The target is an MSP domain-containing protein from Caenorhabditis.

Target sequence: MLITSIKDLLNSQINCSSPHHDLVVYPKWIVFYSDVNYKKPCFVKFFIQNRDRFPVVYTIKSKQKLFKIMDSSCGILQPGEKKTFKLYLLAADDWPLGVNDYVHKHLKLAIENLRIPYNIKPENKLESQTIAKNIWKRSITEWPMERMYTKISVMLEKCE

Starting binder: HAEIREKVLREMFEEYDAELERLEKLLAEGKAANPPQVQRAIRRTRREKADVENGKAQIEIVN

Predicted starting complex, target first:
Amino acid sequence: MLITSIKDLLNSQINCSSPHHDLVVYPKWIVFYSDVNYKKPCFVKFFIQNRDRFPVVYTIKSKQKLFKIMDSSCGILQPGEKKTFKLYLLAADDWPLGVNDYVHKHLKLAIENLRIPYNIKPENKLESQTIAKNIWKRSITEWPMERMYTKISVMLEKCE
Amino acid sequence: HAEIREKVLREMFEEYDAELERLEKLLAEGKAANPPQVQRAIRRTRREKADVENGKAQIEIVN
């Protein structure tokens, strides 16, 4: 029976499992620099790609409050699917700490995935995101399994 | 920009070496909660460091 909505998911018994691979990420390193002491916001594109032959749910997490991803940071990737995101660096006035507290620090985006059943066929983008968030939240407690992990490293530099 | 790129590469090597030391220590001391996962991380980290050494680093620099 197909699961096309969150309602279907909640009325179904599903089991998720470990993927065979972590996600492809590009680039591996993002380096910001600024000749205006980070007074202006900017962004960079990155992508993730599912290299497994089955669908996966992914998450993208950052502990740092100076970054923002405007798209959903949790979703579904079909086999072989690539998705591009914009990583926004907020202007320094909006950062929790001063510029010198972040410059030369090794920051990261944590990127994880898990395998989902083929019968999950969301009917639209909203349902896809809602289903993915539900599965990920449940995977923490309901299905003891190994999720795969990778990262994109991020660093801030200054012009002198 | 050559100055900034050179500085960034040094910092990248330092981070790779620090990460390898941490991961290898976890295995050597038997403190890895998931040893196969740690071994995969070591292999990935070594491969990425080698890519940087060979000029194949996937770095996006943003101004």

All structures and binding outcomes here are computed, and none has been tested by experiment.

The first mutant changes N to G at position 34 and I to M at position 59, and scores below the starting design. Binder N34, in a loop, only grazed target E146, while strand residue I59 rested against target W29. The mutant cannot be placed reliably on the target, so the cause stays open.

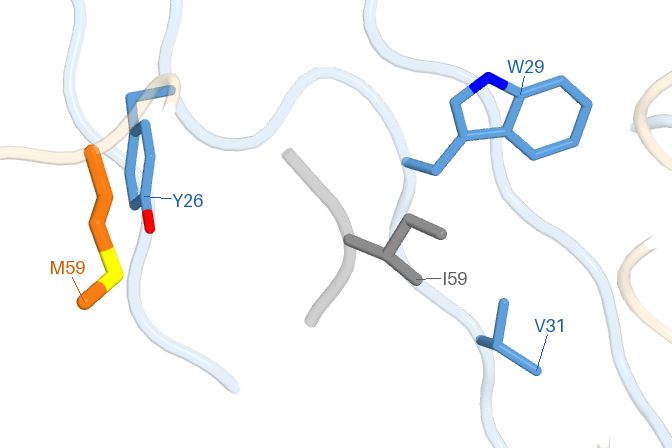
I59M overlaid on the earlier pose near target Y26, W29 and V31, with the old side chain gray, the new one orange and target residues blue. Each close-up shows one of several predicted models, with close polar atoms joined by dashes; the discussion ignores those that don't recur across predictions.

Changing I to L at position 4, in the first helix, is predicted to boost binding. Leucine keeps the contact with target Y33 and also reaches E157, so its different branching probably fits this surface better. This becomes the best design so far.

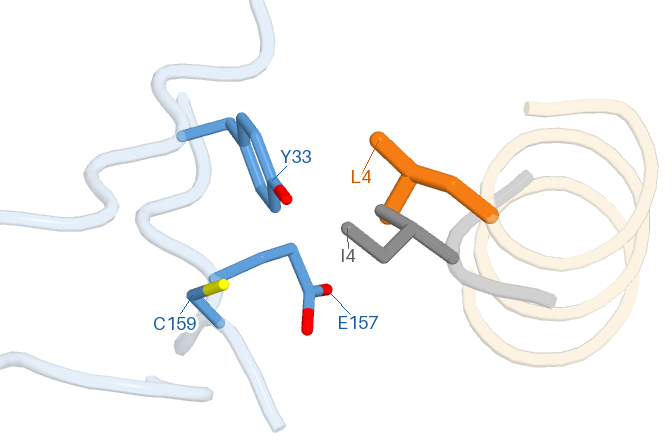
I4L with target Y33, E157 and C159.

With E to M at position 11 and Q to T at position 58, the mutant scores far below the best design so far. M11 still touches target M155, adds H104 and removes a charge clash with E157. T58 keeps the backbone pairing with target K28 and W29, but shifts its packing from K28 to P27. These contacts do not explain the drop.

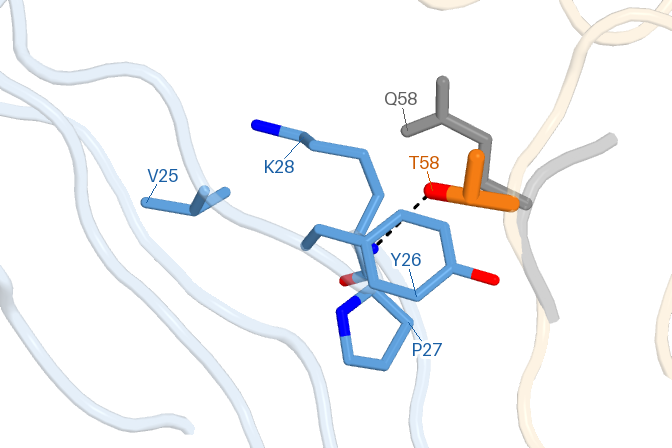
Q58T with target V25, Y26, P27 and K28.

Next come A to P at position 33 and A to L at position 41, giving a better predicted binder. Loop residue P33 sits against target M145, which alanine only brushed, and L41 in the second helix lightly meets Y149. Binder N34 gains a hydrogen bond to the M145 backbone, and R40 a salt bridge to target D22. Proline may steady the loop, though either mutation could contribute. Both are kept.

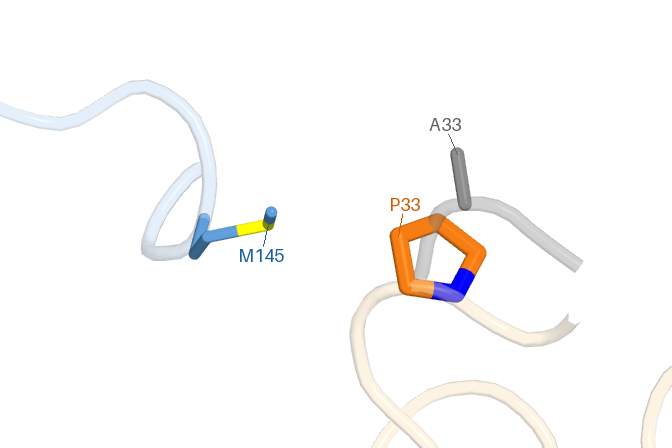
A33P with target M145.

Pairing E to Y at position 11 with R to N at position 44 leaves predicted binding about level. Y11 spreads over target W29, H104, H106 and M155 and hydrogen-bonds to the K105 and H106 backbone. N44 retains a hydrogen bond to target D22, but loses arginine's salt bridge there and its bonds to Y149 and T150. A gain may be cancelling a loss. Neither is kept.

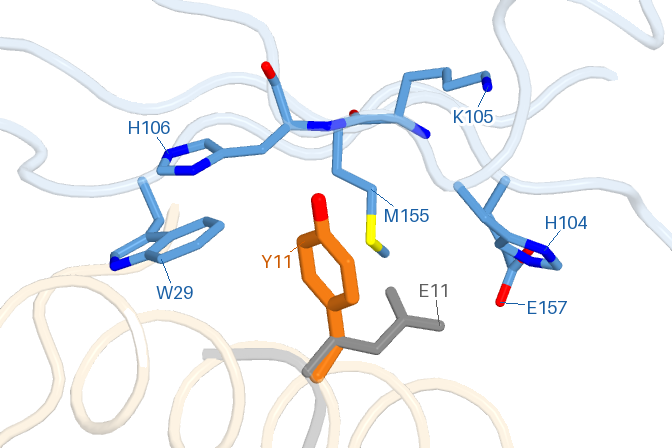
E11Y with target W29, H104, K105, H106, M155 and E157.

A mutant with E to V at position 48 and I to F at position 61 is a much poorer predicted binder. Valine cannot replace the salt bridge from binder E48 to target K28, and phenylalanine adds bulk where I61 only skimmed target V31. No dependable binding arrangement emerges.

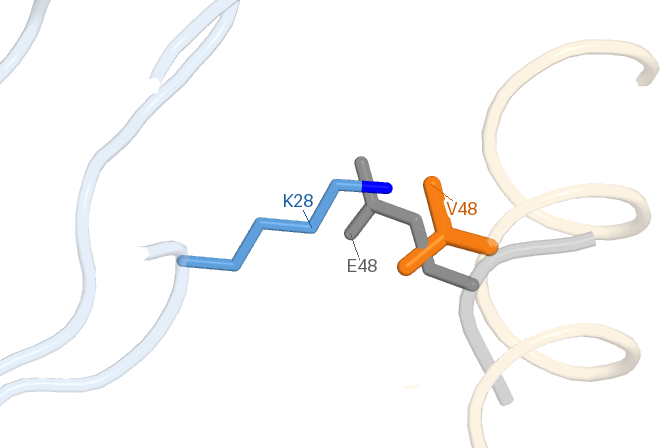
E48V with target K28.

Swapping R to K at position 40 and E to K at position 60 is predicted to diminish binding sharply. Binder R40 bridged to target D22 and bonded to the P19 and H20 backbone, a network lysine may struggle to reproduce. Binder E60 paired with the target strand and lay against P27 and V44. The mutant's position is too uncertain to show what survives.

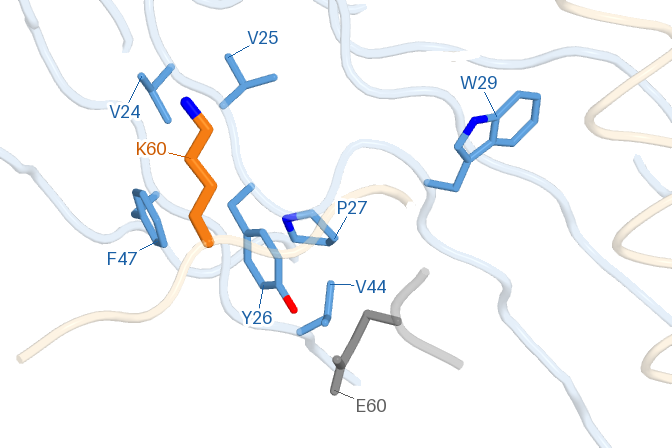
E60K overlaid on the earlier pose near target V24, V25, Y26, P27, W29, V44 and F47.

Y to P at position 16 and E to P at position 19 together score far below the best design so far. Binder Y16 stacked against and hydrogen-bonded to target W29, while E19 hardly reached K151. Prolines lack the backbone NH a helix needs, so they probably distort the first helix, and no convincing complex forms.

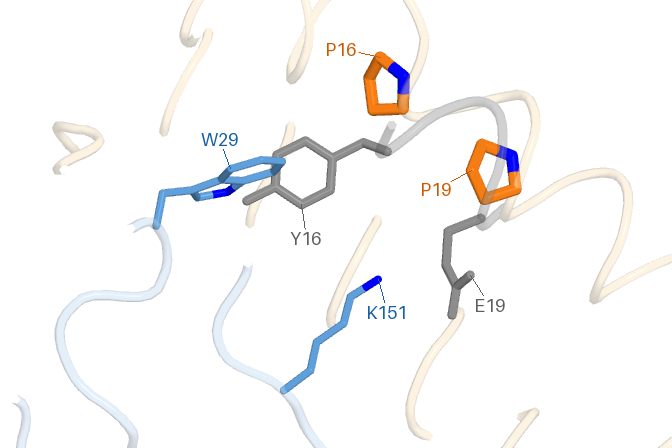
Y16P and E19P overlaid on the earlier pose near target W29 and K151.

The mutations R to E at position 40 and R to K at position 44 make a far poorer predicted binder. K44 keeps the salt bridge to target D22 but not the bonds to Y149 and T150. E40 has no lasting target contact, plausibly because D22 repels it. Binder N34 also loses its bond to target M145.

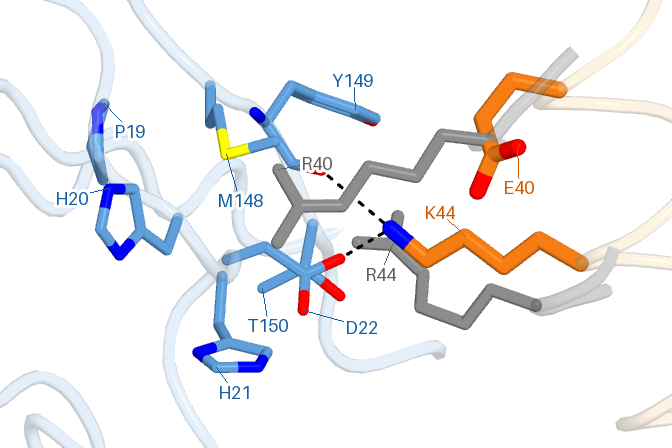
R40E and R44K with target P19, H20, H21, D22, M148, Y149 and T150.

On its own, P to M at position 33 is predicted to diminish binding. Methionine still touches target M145, and binder Q37 even gains contact with M148. That suggests proline's value lies in shaping the loop as well as in hydrophobic contact, so P33 stays.

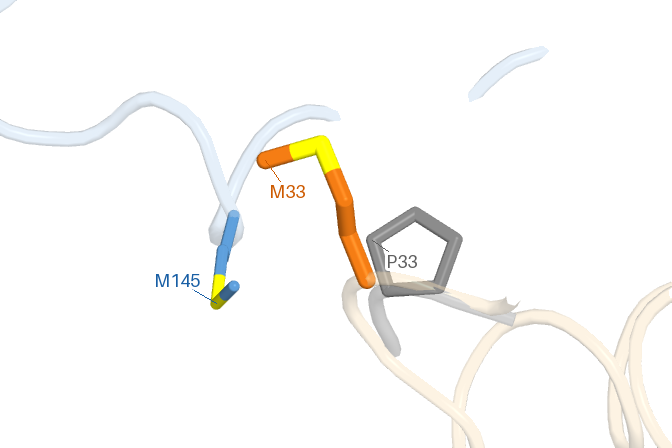
P33M with target M145.

Introducing A to P at position 2 and K to Y at position 7 is predicted to boost binding. Position 2 stays clear of the target, and proline is generally tolerated at a helix's start. Y7 gives up lysine's salt bridge to target E157 to lie against M155 and E157. Binder E11 loses its clash with E157 and bonds to target H106, while E15 bonds to S153. Aromatic packing may be the benefit, though it is not isolated. Both mutations carry forward.

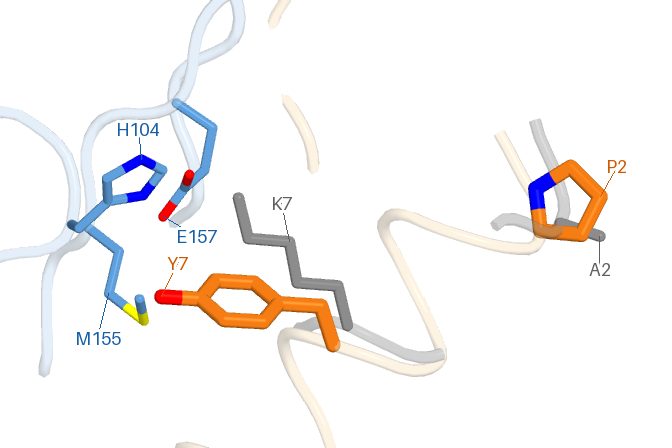
K7Y and A2P with target H104, M155 and E157.

With R to Y at position 40 and I to T at position 61, the mutant scores about even with the best design so far. Y40 loses the salt bridge and backbone bonds to the target loop, but hydrogen-bonds to D22 and still covers M148. T61 picks up target Y33. These contacts may compensate, but the mutant is not kept.

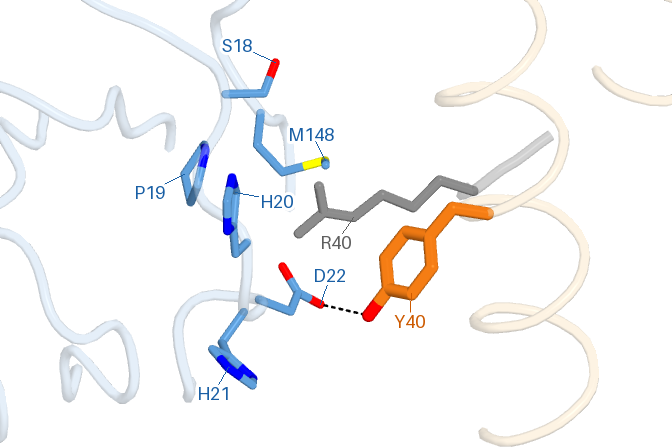
R40Y with target S18, P19, H20, H21, D22 and M148.

Changing M to S at position 12 and Q to L at position 37 is predicted to diminish binding greatly. S12 still touches target W29, with far less hydrophobic surface to offer. L37 stays against target M148 but cannot make glutamine's hydrogen bond to S18. Bonds from binder E15 to H106 and Y16 to W29 also vanish, so both helices may suffer.

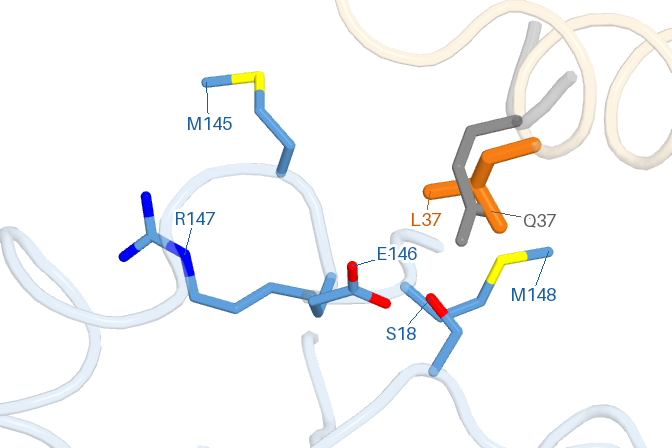
Q37L with target S18, M145, E146, R147 and M148.

H to R at position 1, combined with N to L at position 34, yields a much poorer predicted binder. R1 hydrogen-bonds to target Y33 where histidine leaned against it. L34 loses asparagine's packing and hydrogen bond with target M145. Losing that polar anchor is a plausible cause, though R1 may share the blame.

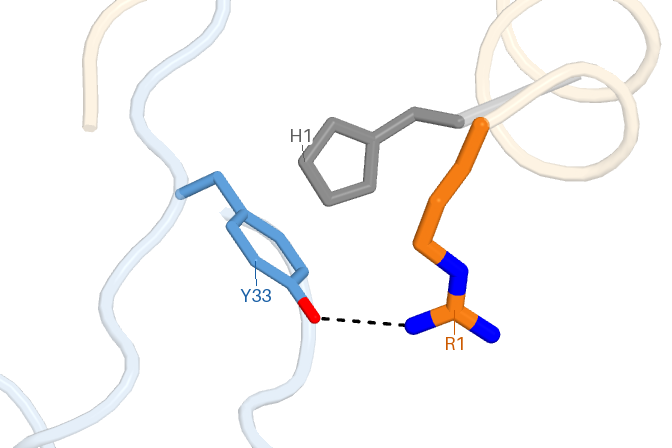
H1R with target Y33.

The single mutation R to M at position 40 scores below the best design so far. Methionine preserves contact with target M148, but loses the D22 salt bridge and the bonds to the P19, H20 and H21 backbone. Hydrophobic contact alone seems insufficient here, consistent with the earlier mutant whose Y40 still bonded to D22.

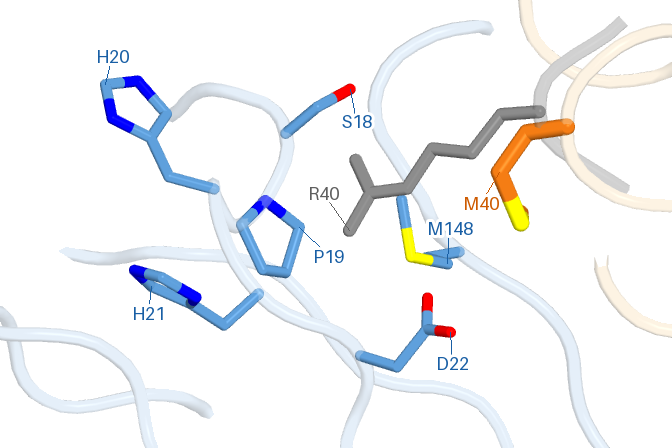
R40M with target S18, P19, H20, H21, D22 and M148.

Making Y to F at position 7 and E to V at position 48 is predicted to diminish binding severely. F7 lacks only the hydroxyl of the tyrosine that covered target M155 and E157, while V48 removes the charge that paired with K28. Both V48 mutants lack a trustworthy placement, which casts suspicion on valine without isolating it.

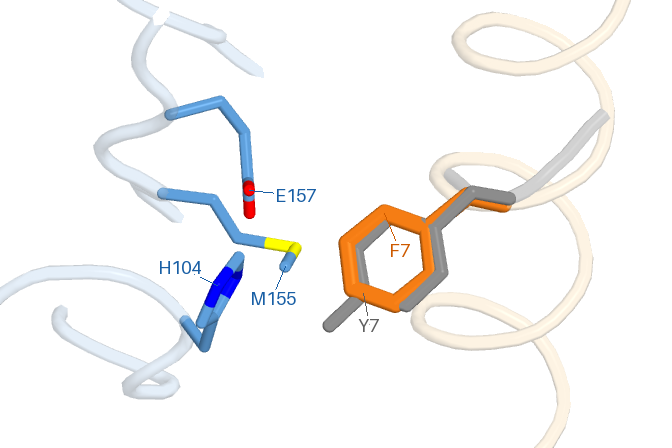
Y7F overlaid on the earlier pose near target H104, M155 and E157.

L to E at position 9 and D to S at position 17 produce a better predicted binder. Neither of these first-helix positions holds a target contact before or after. Elsewhere, binder Q37 gains a bond to the target E146 backbone, and E48 settles against K28. The effect is presumably indirect, and both mutations are kept.

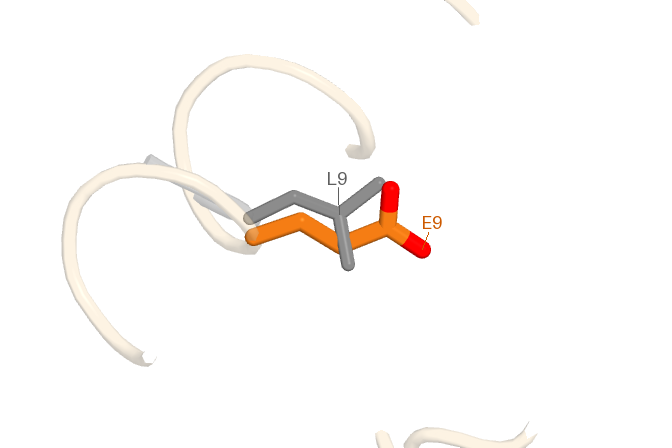
L9E, with no target residue close enough to draw.

A mutant carrying E to M at position 11 and R to K at position 44 scores far below the best design so far. M11 keeps target M155 but loses the hydrogen bond to H106. K44 still bridges to target D22, but trades the Y149 backbone bond for one to T150. Each mutation also appeared in an earlier steep decline, though neither is tried alone.

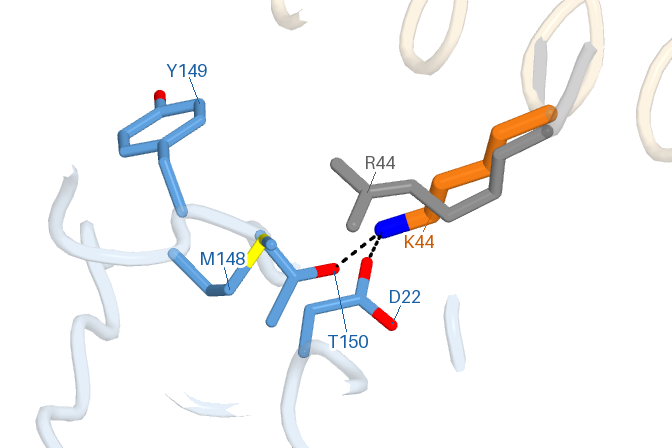
R44K with target D22, M148, Y149 and T150.

The best design overall carries P2, L4, Y7, E9, S17, P33 and L41. It scores far above the starting design, and its predicted interface is confident.

Final binder: HPELREYVEREMFEEYSAELERLEKLLAEGKAPNPPQVQRLIRRTRREKADVENGKAQIEIVN

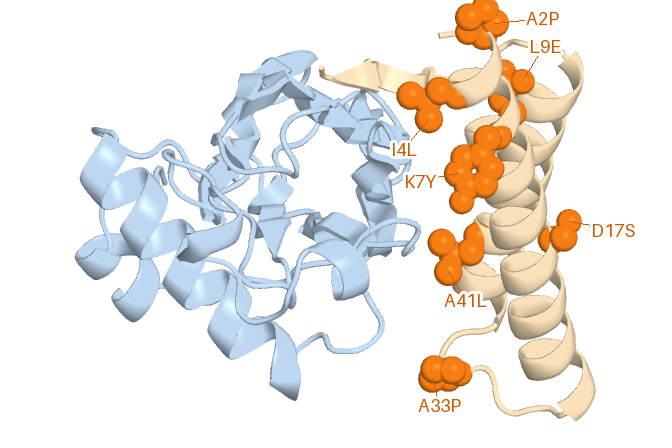
The final complex, with the target pale blue, the binder pale orange and side chains that differ from the start as orange spheres.

The predictions favor a binder whose strand pairs, through the backbone of positions 58, 60 and 62, with target K28, W29, V31 and Y33. Beside it, the first helix supplies hydrophobic or aromatic side chains: L4 and V8 at target V31, Y7 at M155, and M12 and Y16 at W29. Binder E11 and E15 add hydrogen bonds to target H106. In the loop, the predictions favor a rigid P33 and a hydrogen-bonding N34 at target M145.

The second helix needs mainly polar partners: Q37 for target S18, R40 and R44 for D22 and the nearby backbone, and acidic E48 for K28. Tyrosine at 40 and asparagine at 44, both still bonding to D22, are tolerated in combinations. The clearest things to avoid are methionines at 33 and 40, each tried alone. Paired mutations also argue against mid-helix prolines, methionine at 11, lysine or glutamate at 40, lysine at 44, and hydrophobic replacements at 34, 37 and 48.